The starting design was a nanobody modelled against FliS, a flagellar secretion chaperone from Rhodobacterales, with all three of its CDR loops resting on a largely hydrophobic, helical surface.

Target sequence: MTISLARSRYRQAEAVGHPRIDDPHEVISVTLRELHRSLDVMVAARAKDRLPPEEHSSRALTAIYILQSSLDMERGADIAELLMQLYEFARQQVLASIRKDESALLVEARDSIADILEAWRGIGPQVKGQGK

Starting nanobody: QVQLVESGGGLVQAGGSLRLSCAASGYTSGIFAIGWFRQAPGKEREGVAAMFKPLDSTLYADSVKGRFTISRDKGKNTVYLQMDSLKPEDTATYYCAAGTLVDHYLDYDQWGQGTQVTVSS

A model of the two together, with the target as the first chain:
Amino acid sequence: MTISLARSRYRQAEAVGHPRIDDPHEVISVTLRELHRSLDVMVAARAKDRLPPEEHSSRALTAIYILQSSLDMERGADIAELLMQLYEFARQQVLASIRKDESALLVEARDSIADILEAWRGIGPQVKGQGK
Amino acid sequence: QVQLVESGGGLVQAGGSLRLSCAASGYTSGIFAIGWFRQAPGKEREGVAAMFKPLDSTLYADSVKGRFTISRDKGKNTVYLQMDSLKPEDTATYYCAAGTLVDHYLDYDQWGQGTQVTVSS
């Protein structure tokens, strides 16, 4: 599974004395970027009345699985449930696109992931630098 | 830094309605959520409702679902809490707060001054 591969790469980097790569925040950031890119390809393809290459739909589903599997529903409380629902929304739109459903809300899915990614990138470092 | 100013509180009879406003000014980049919280005397502060940037998604505390509605005005950076069918147990100081997303949690580190809502029987 893709989650095991990501954890293995993190441990490999840690073992050589580099900064830890198994930072959960960085794993989520990379996965969100990959999902956004795959969704963007799917949006662009539909705008041209074409199907995206199957690899982008598969990458999107894999990224969503990683994101949903990474949520701590017990400690995350209401925000984890919200994120789960947003990721599930995106999953349903990707599946609809694979089924050639013209009503798939791919733009809405892409834009919701972009909003999460922007918040994930723009606030994390600033919050750490503010001292609590 | 974002600055948040609540308004719209007051005294209202049970069954009545109030509309709270949260005006945001200053730097708003990176804000993922605007939430409404309340604190009654002798109780801990609790979440009431929140609006999130993705899809304008909303969450409500079970105690207010169906009675309270959160909305926003894109042009004025203002978030509203429409409170209908008010009950005496809704009496509290209401605060708005701006949240940033940290891993799986919202970190609400910017708060307004609060506005008092009193619901008489």
């Amino acid at each position: 599974m893709t989650i095991s591969l990501a954890r293995s790469r993190y441990r490999q980097a840690e073992a050589v004395g580099h900064p830890r790569i198994d930072d959960p925040h960085e794993v989520i950031s990379v996965t969100l970027r990959e999902l956004h890119r795959s969704l963007d390809v799917m949006v662009a393809a539909r705008a041209k009345d074409r199907l995206p290459p199957e690899e982008h739909s598969s990458r999107a589903l894999t990224a969503i699985y990683i994101l949903q599997s990474s949520l701590d529903m017990e400690r995350g409380a209401d925000i984890a449930e919200l994120l789960m629902q947003l990721y599930e929304f995106a999953r349903q739109q990707v599946l609809a696109s694979i089924r050639k459903d013209e009503s798939a809300l791919l733009v809405e899915a892409r834009d919701s992931i972009a909003d999460i990614l922007e918040a994930w990138r723009g606030i994390g470092p600033q919050v750490k630098g503010q001292g609590k | 830094q974002v600055q948040l100013v609540e308004s719209g509180g007051g005294l209202v009879q049970a069954g009545g309605s109030l509309r709270l406003s949260c005006a945001a000014s200053g730097y708003t980049s990176g804000i993922f959520a605007i939430g409404w919280f309340r604190q009654a005397p002798g109780k801990e502060r609790e979440g009431v409702a929140a609006m999130f940037k993705p899809l304008d998604s909303t969450l409500y505390a079970d105690s207010v679902k169906g009675r309270f509605t959160i909305s926003r005005d894109k042009g004025k950076n203002t978030v509203y809490l429409q409170m209908d069918s008010l009950k005496p147990e809704d009496t509290a100081t209401y605060y708005c707060a701006a949240g940033t997303l940290v891993d799986h949690y919202l970190d609400y580190d910017q708060w307004g001054q609060g506005t008092q809502v009193t619901v008489s029987s």

Residues are numbered sequentially along each chain, not by an antibody scheme. All structures and outcomes here were predicted by computer, and no binding was measured.

In CDR1, Phe32 lay against target Ile116 and Ala119. In CDR2, Phe52 met target Leu82, Lys53 formed a salt bridge with target Glu118, and Pro54 and Leu55 covered the area around target Leu86 and Ser112. From CDR3, Leu101 and Leu106 converged on target Ile79.

The first candidate carried three CDR3 edits: Asp103 to Ser, His104 to Phe and Asp107 to Ala. Asp103 had grazed target His25 and Trp120, His104 had skimmed the area around target Leu71 and Ile79, and Asp107 had no lasting contact. Predicted affinity was essentially unchanged, and the start remained the running best. Ser103 and Phe104 also made only glancing contacts and Ala107 made none, so the set apparently added little useful packing.

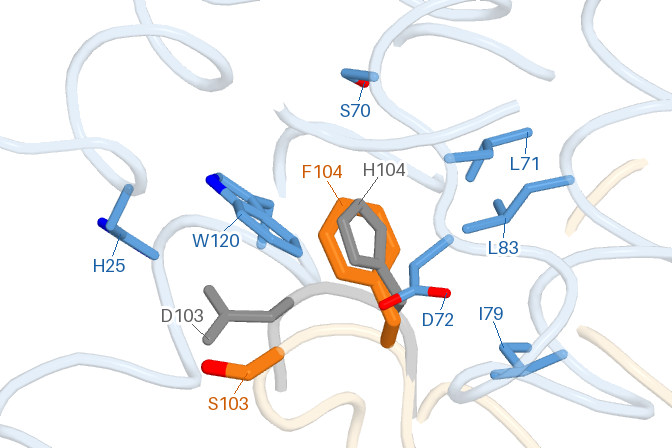
His104 to Phe and Asp103 to Ser near target His25, Leu71, Ile79 and Trp120, with old side chains gray, new ones orange and target residues blue. In every panel, a dashed line is a polar contact in that particular model; a bond that most other predictions lack is treated as absent in the text.

Next came Ser29 to Gly, Ser57 to Ile and Asp107 to Val. Ser29 had brushed target Glu118, Ser57 had just reached target Leu82 and Leu86, and Asp107 had no steady partner. This candidate ranked higher and became the running best. Ile57 now nestled against both leucines, while Gly29 and Val107 added no firm contact. The pose shifted, bringing binder His104 against target Trp120. Replacing a small polar group with hydrocarbon beside two leucines plausibly helped, although no edit was tested alone.

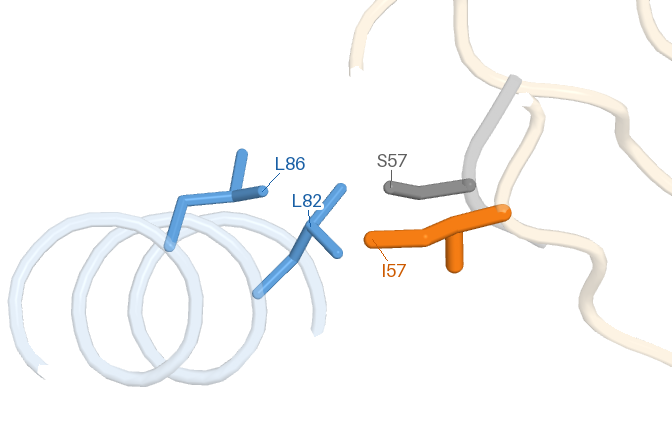
Ser57 to Ile beside target Leu82 and Leu86.

Phe32 to Asn, Ile57 to Thr and Tyr105 to Arg were then combined. Phe32 had sat among target Ile79, Leu82, Ile116 and Ala119, Ile57 on Leu82 and Leu86, and Tyr105 loosely by Arg75, Gly76 and Ile79. The result was a large predicted loss, with no reliable placement of the nanobody. Making two hydrophobic contacts polar was a likely cause, though Arg105 could also have contributed.

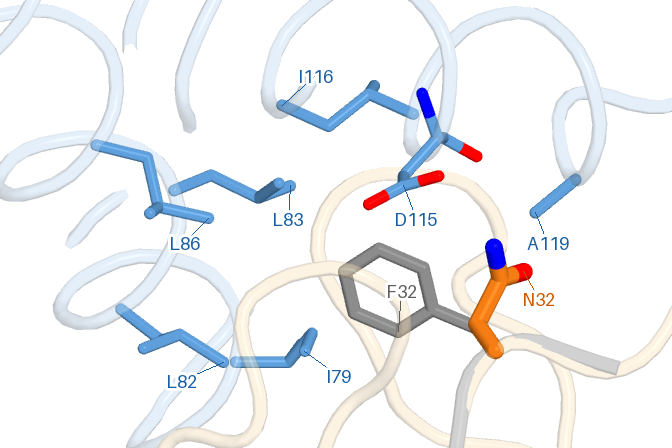
Phe32 to Asn, overlaid on the earlier pose, among target Ile79, Leu82, Ile116 and Ala119.

A single edit, Phe52 to Met, changed a CDR2 residue that leaned on target Leu82. It was predicted to be tolerated, leaving the running best in place. Met52 kept that contact, and binder Leu101 picked up target Trp120. A flexible hydrophobic chain could apparently do the work of the ring.

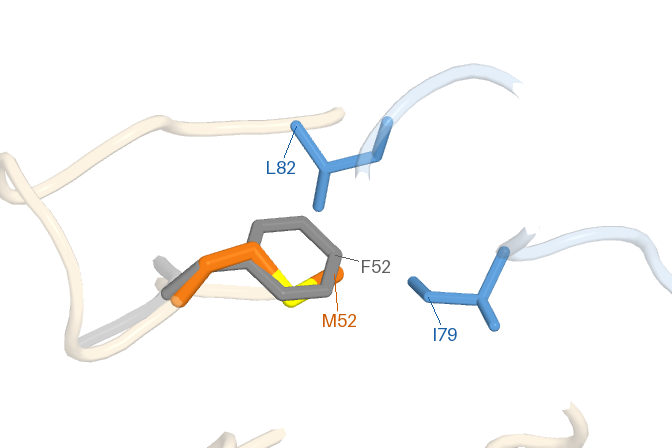
Phe52 to Met near target Ile79 and Leu82.

The same contact with target Leu82 was altered by Phe52 to Trp. This candidate ranked far lower and had no dependable pose. Since Phe and Met both fitted, the larger, rigid indole probably exceeded the available space.

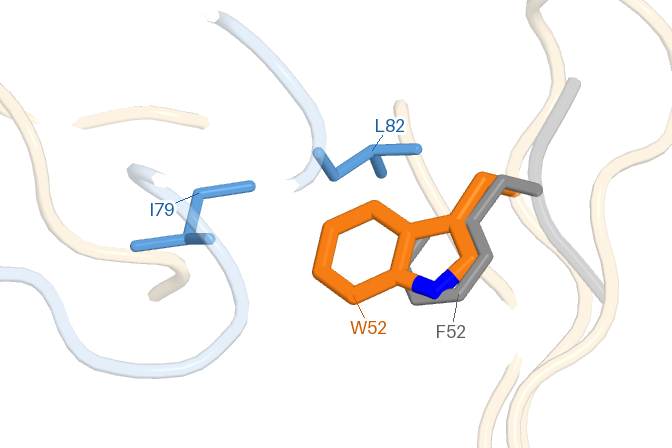
Phe52 to Trp near target Ile79 and Leu82.

Pro54 to Arg replaced a residue seated against target Leu86, Ser112 and Asp115. The edit was predicted to be severely damaging, and the binding position became uncertain. The nearby aspartate might have seemed a partner for arginine, but the site probably needed proline's compact shape, its constraint on the loop backbone, or both.

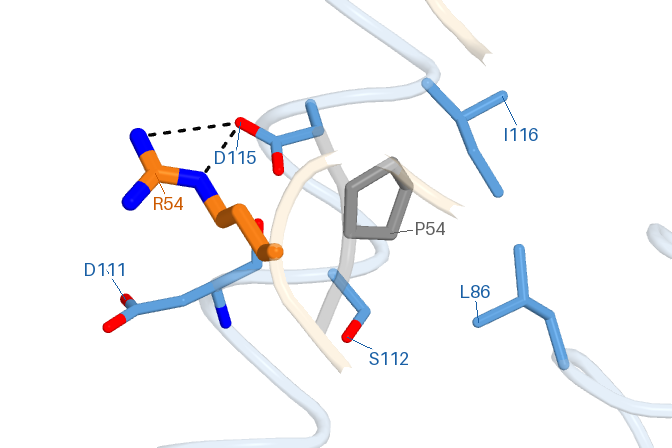
Pro54 to Arg near target Leu86, Ser112 and Asp115.

Another candidate joined Phe52 to Trp, Leu55 to Met and Leu101 to Ile. Phe52 had touched target Leu82, Leu55 had touched Leu86, Phe89 and Ser112, and Leu101 had touched Ile79 and Ala119. It was expected to be a much weaker binder, and no convincing complex emerged. Trp52 had done similar harm alone, so little could be learned about the two conservative edits.

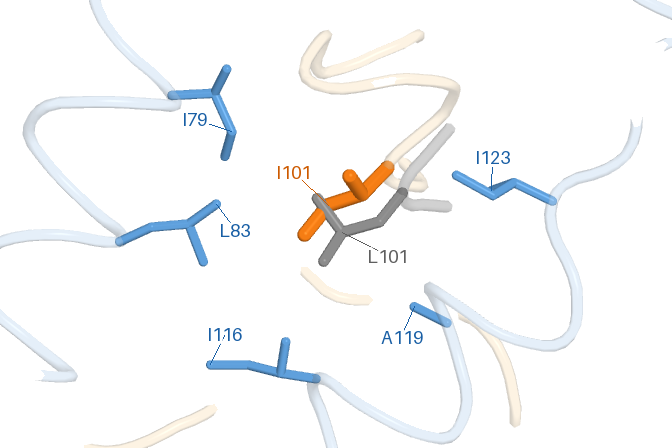
Leu101 to Ile near target Ile79, Ala119 and Ile123.

Leu55 to Gly removed the side chain lying across target Leu86, Phe89 and Ser112. Predicted affinity was far lower, and the nanobody could not be placed with confidence. Glycine both gives up hydrophobic contact and loosens a backbone, and either effect could have unsettled CDR2.

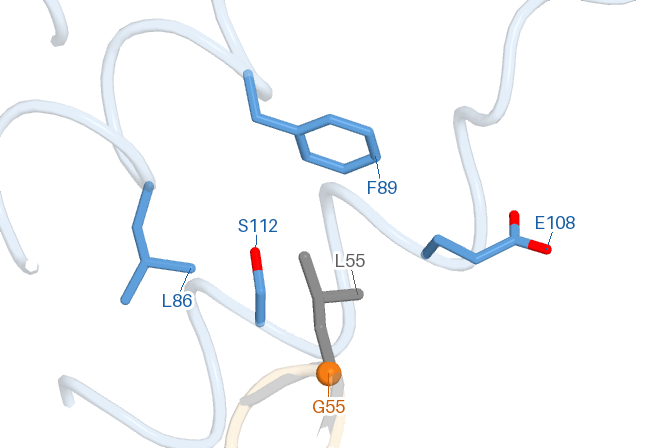
Leu55 to Gly, overlaid on the earlier pose, near target Leu86, Phe89, Glu108 and Ser112.

In CDR3, Tyr105 to Glu changed a ring that only skirted target Arg75, Gly76 and Ile79. This was predicted to be advantageous and was carried forward. Glu105 retained just a faint contact with Ile79, while binder Thr100 came to rest on target Ile123. A negative charge may have suited the neighbourhood of target Arg75, but no salt bridge appeared, and the contacts did not clearly explain the gain.

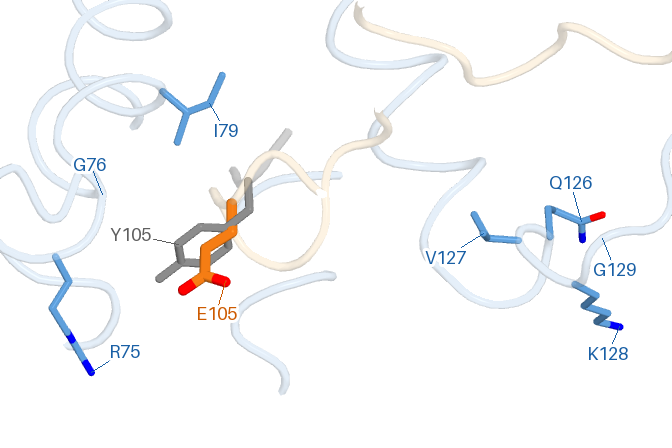
Tyr105 to Glu, with target Arg75, Gly76, Ile79 and Lys128.

The neighbouring edit was His104 to Tyr. By this stage the histidine lay among target Ile28, Leu71, Leu83 and Trp120. The candidate was expected to be a stronger binder and became the running best. Tyr104 kept the contacts with Leu71, Leu83 and Trp120 and added a hydrogen bond to target Ser70. The pose moved, and binder Thr100 and Val102 left target Ile123. Tyrosine likely suited this site by offering a ring to the hydrophobic residues and a hydroxyl to the serine, which the earlier Phe104 could not have supplied.

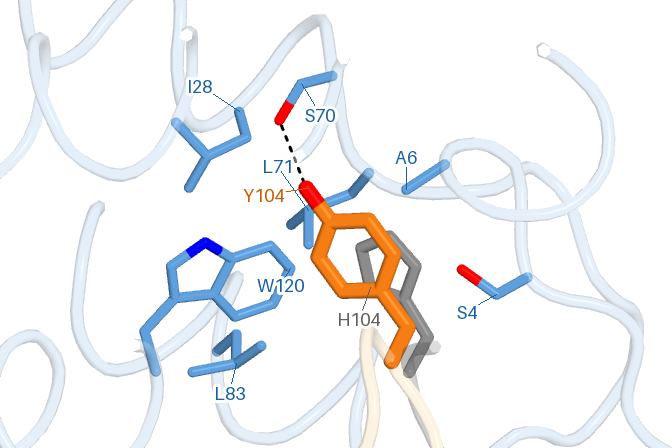
His104 to Tyr, with the old binder overlaid on the new pose, among target Ser70, Leu71, Leu83 and Trp120.

Thr100 to Val swapped a hydroxyl for a methyl at a position that now had no stable target contact. It ranked lower and was set aside. Yet Val100 reached target Ile123, and binder Leu101 gained target Trp120 as the pose shifted. These additions did not account for the loss, a reminder that more contact need not mean a better prediction.

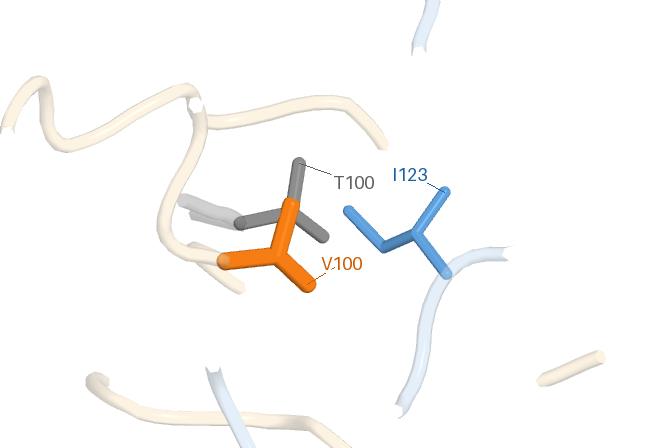
Thr100 to Val beside target Ile123.

Tyr27 to Phe, Thr28 to Val and Leu55 to Lys were tried together. Binder Tyr27 and Thr28 had hydrogen-bonded to the backbone of target Gly124 and Pro125, respectively, while Leu55 had covered target Leu86, Phe89, Glu108 and Ser112. Predicted affinity was lower. Phe27 and Val28 lost their hold on the target loop, whereas Lys55 kept most of leucine's contacts and formed a salt bridge with Glu108. Removing the two hydroxyls may have cost more than the bridge returned, but the effects could not be separated.

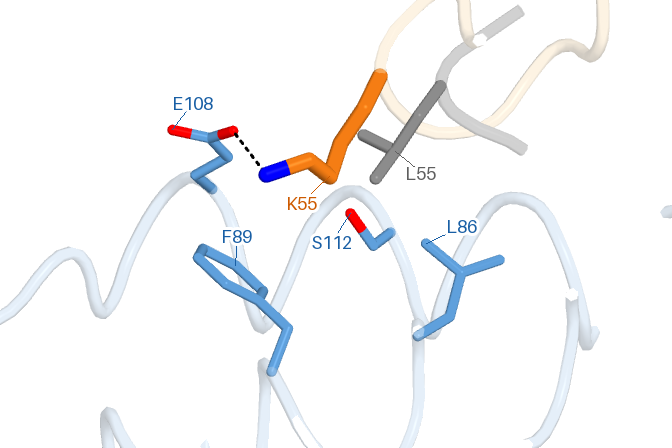
Leu55 to Lys near target Leu86, Phe89, Glu108 and Ser112.

Val102 to Pro altered a CDR3 residue with no persistent target partner. A large predicted loss followed. Pro102 had no partner either, and the candidate even gained a hydrogen bond from the binder's Gly30 backbone to target Glu118 and a salt bridge from Lys53 to target Asp115. The contacts left the loss unexplained, though proline may have strained the loop between Leu101 and Tyr104.

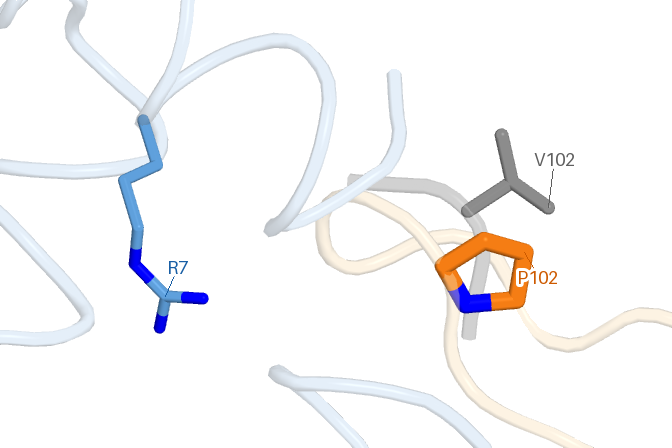
Val102 to Pro, with target Arg7.

Gly29 to Pro, Leu101 to Phe and Tyr104 to Ala made up another candidate. Gly29 had hovered by the target loop from Gly122 to Pro125, Leu101 had pressed on target Ile79 and Ala119, and Tyr104 had filled the site by target Ser70 and Trp120. The combination ranked far lower, without a trustworthy pose. Stiffening CDR1, crowding position 101 and emptying the tyrosine site were all possible causes.

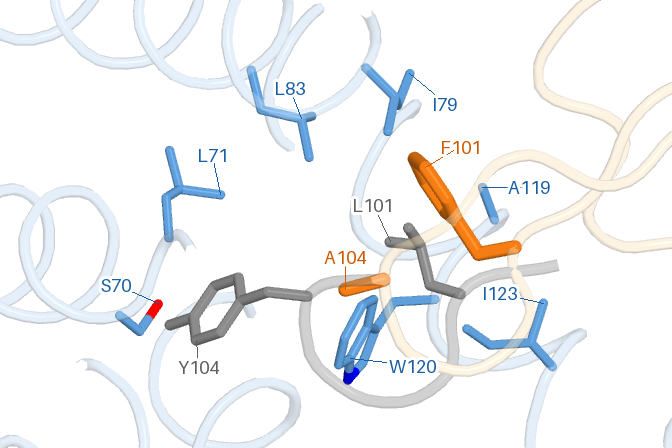
Tyr104 to Ala and Leu101 to Phe near target Ser70, Ile79, Ala119 and Trp120.

Phe32 to Leu trimmed the side chain spanning target Ile79, Leu82, Ile116 and Ala119. It was predicted to be highly damaging. Leu32 held Ile116 and Ala119 but lost Ile79 and Leu82, and the pose shifted. New contacts from binder Lys53, Pro54 and Leu101 did not compensate. Hydrophobicity alone seemed insufficient here, probably because the ring's reach was needed to bridge both sides of the site.

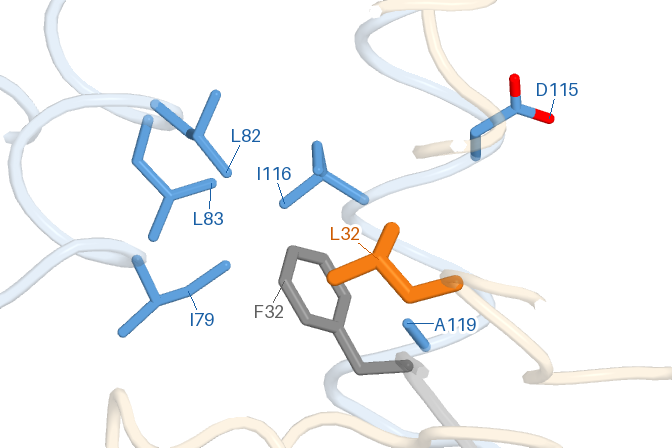
Phe32 to Leu among target Ile79, Leu82, Ile116 and Ala119.

Pro54 to Leu was combined with Val102 to Ser and Tyr104 to Met. Pro54 had rested on target Leu86, Ser112 and Asp115, Val102 had stood clear, and Tyr104 had engaged target Ser70, Leu71, Leu83 and Trp120. This was expected to be a far weaker binder, and its pose was unresolved. Losing the proline or the tyrosine's ring and hydroxyl could have been responsible, but no edit was isolated.

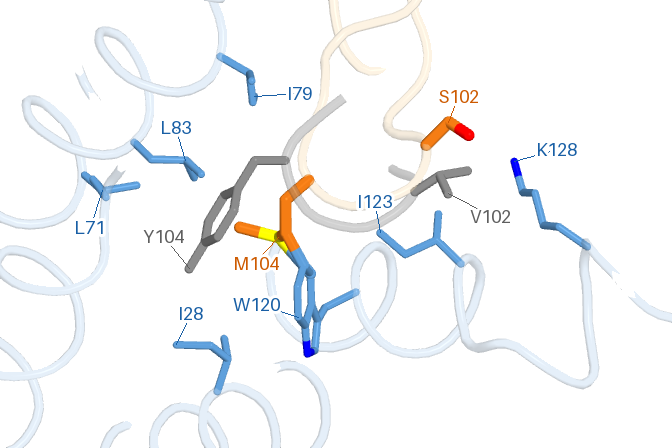
Tyr104 to Met and Val102 to Ser near target Leu71, Leu83, Trp120 and Ile123.

The best design overall was therefore the His104 to Tyr candidate, which also carried Ser29 to Gly, Ser57 to Ile, Tyr105 to Glu and Asp107 to Val. It ranked far higher than the start, with a confidently predicted interface.

Final nanobody: QVQLVESGGGLVQAGGSLRLSCAASGYTGGIFAIGWFRQAPGKEREGVAAMFKPLDITLYADSVKGRFTISRDKGKNTVYLQMDSLKPEDTATYYCAAGTLVDYELVYDQWGQGTQVTVSS

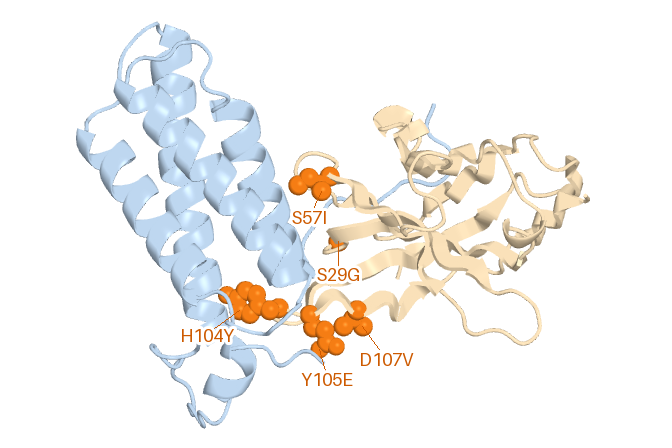
The whole final complex, with the target pale blue, the binder pale orange and side chains that differ from the start as orange spheres.

The predictions favored well-fitted hydrophobic side chains over target Ile79, Leu82, Leu86, Ile116 and Ala119. On the binder, that meant Phe at 32, Phe or Met at 52, Pro at 54 and Leu at 55, supported by Ile57, Leu101 and Leu106. Position 104 did best with Tyr, lying against target Trp120 and hydrogen-bonding to Ser70, and Glu was preferred to Tyr at 105. Polar contacts completed the modelled interface, with binder Lys53 pairing with target Glu118 and binder residues 26 to 28 holding the backbone of the target loop from Gly124 to Val127. The predictions argued against shrinking Phe32 or Leu55, placing Trp at 52 or Arg at 54, and putting Val at 100 or Pro at 102.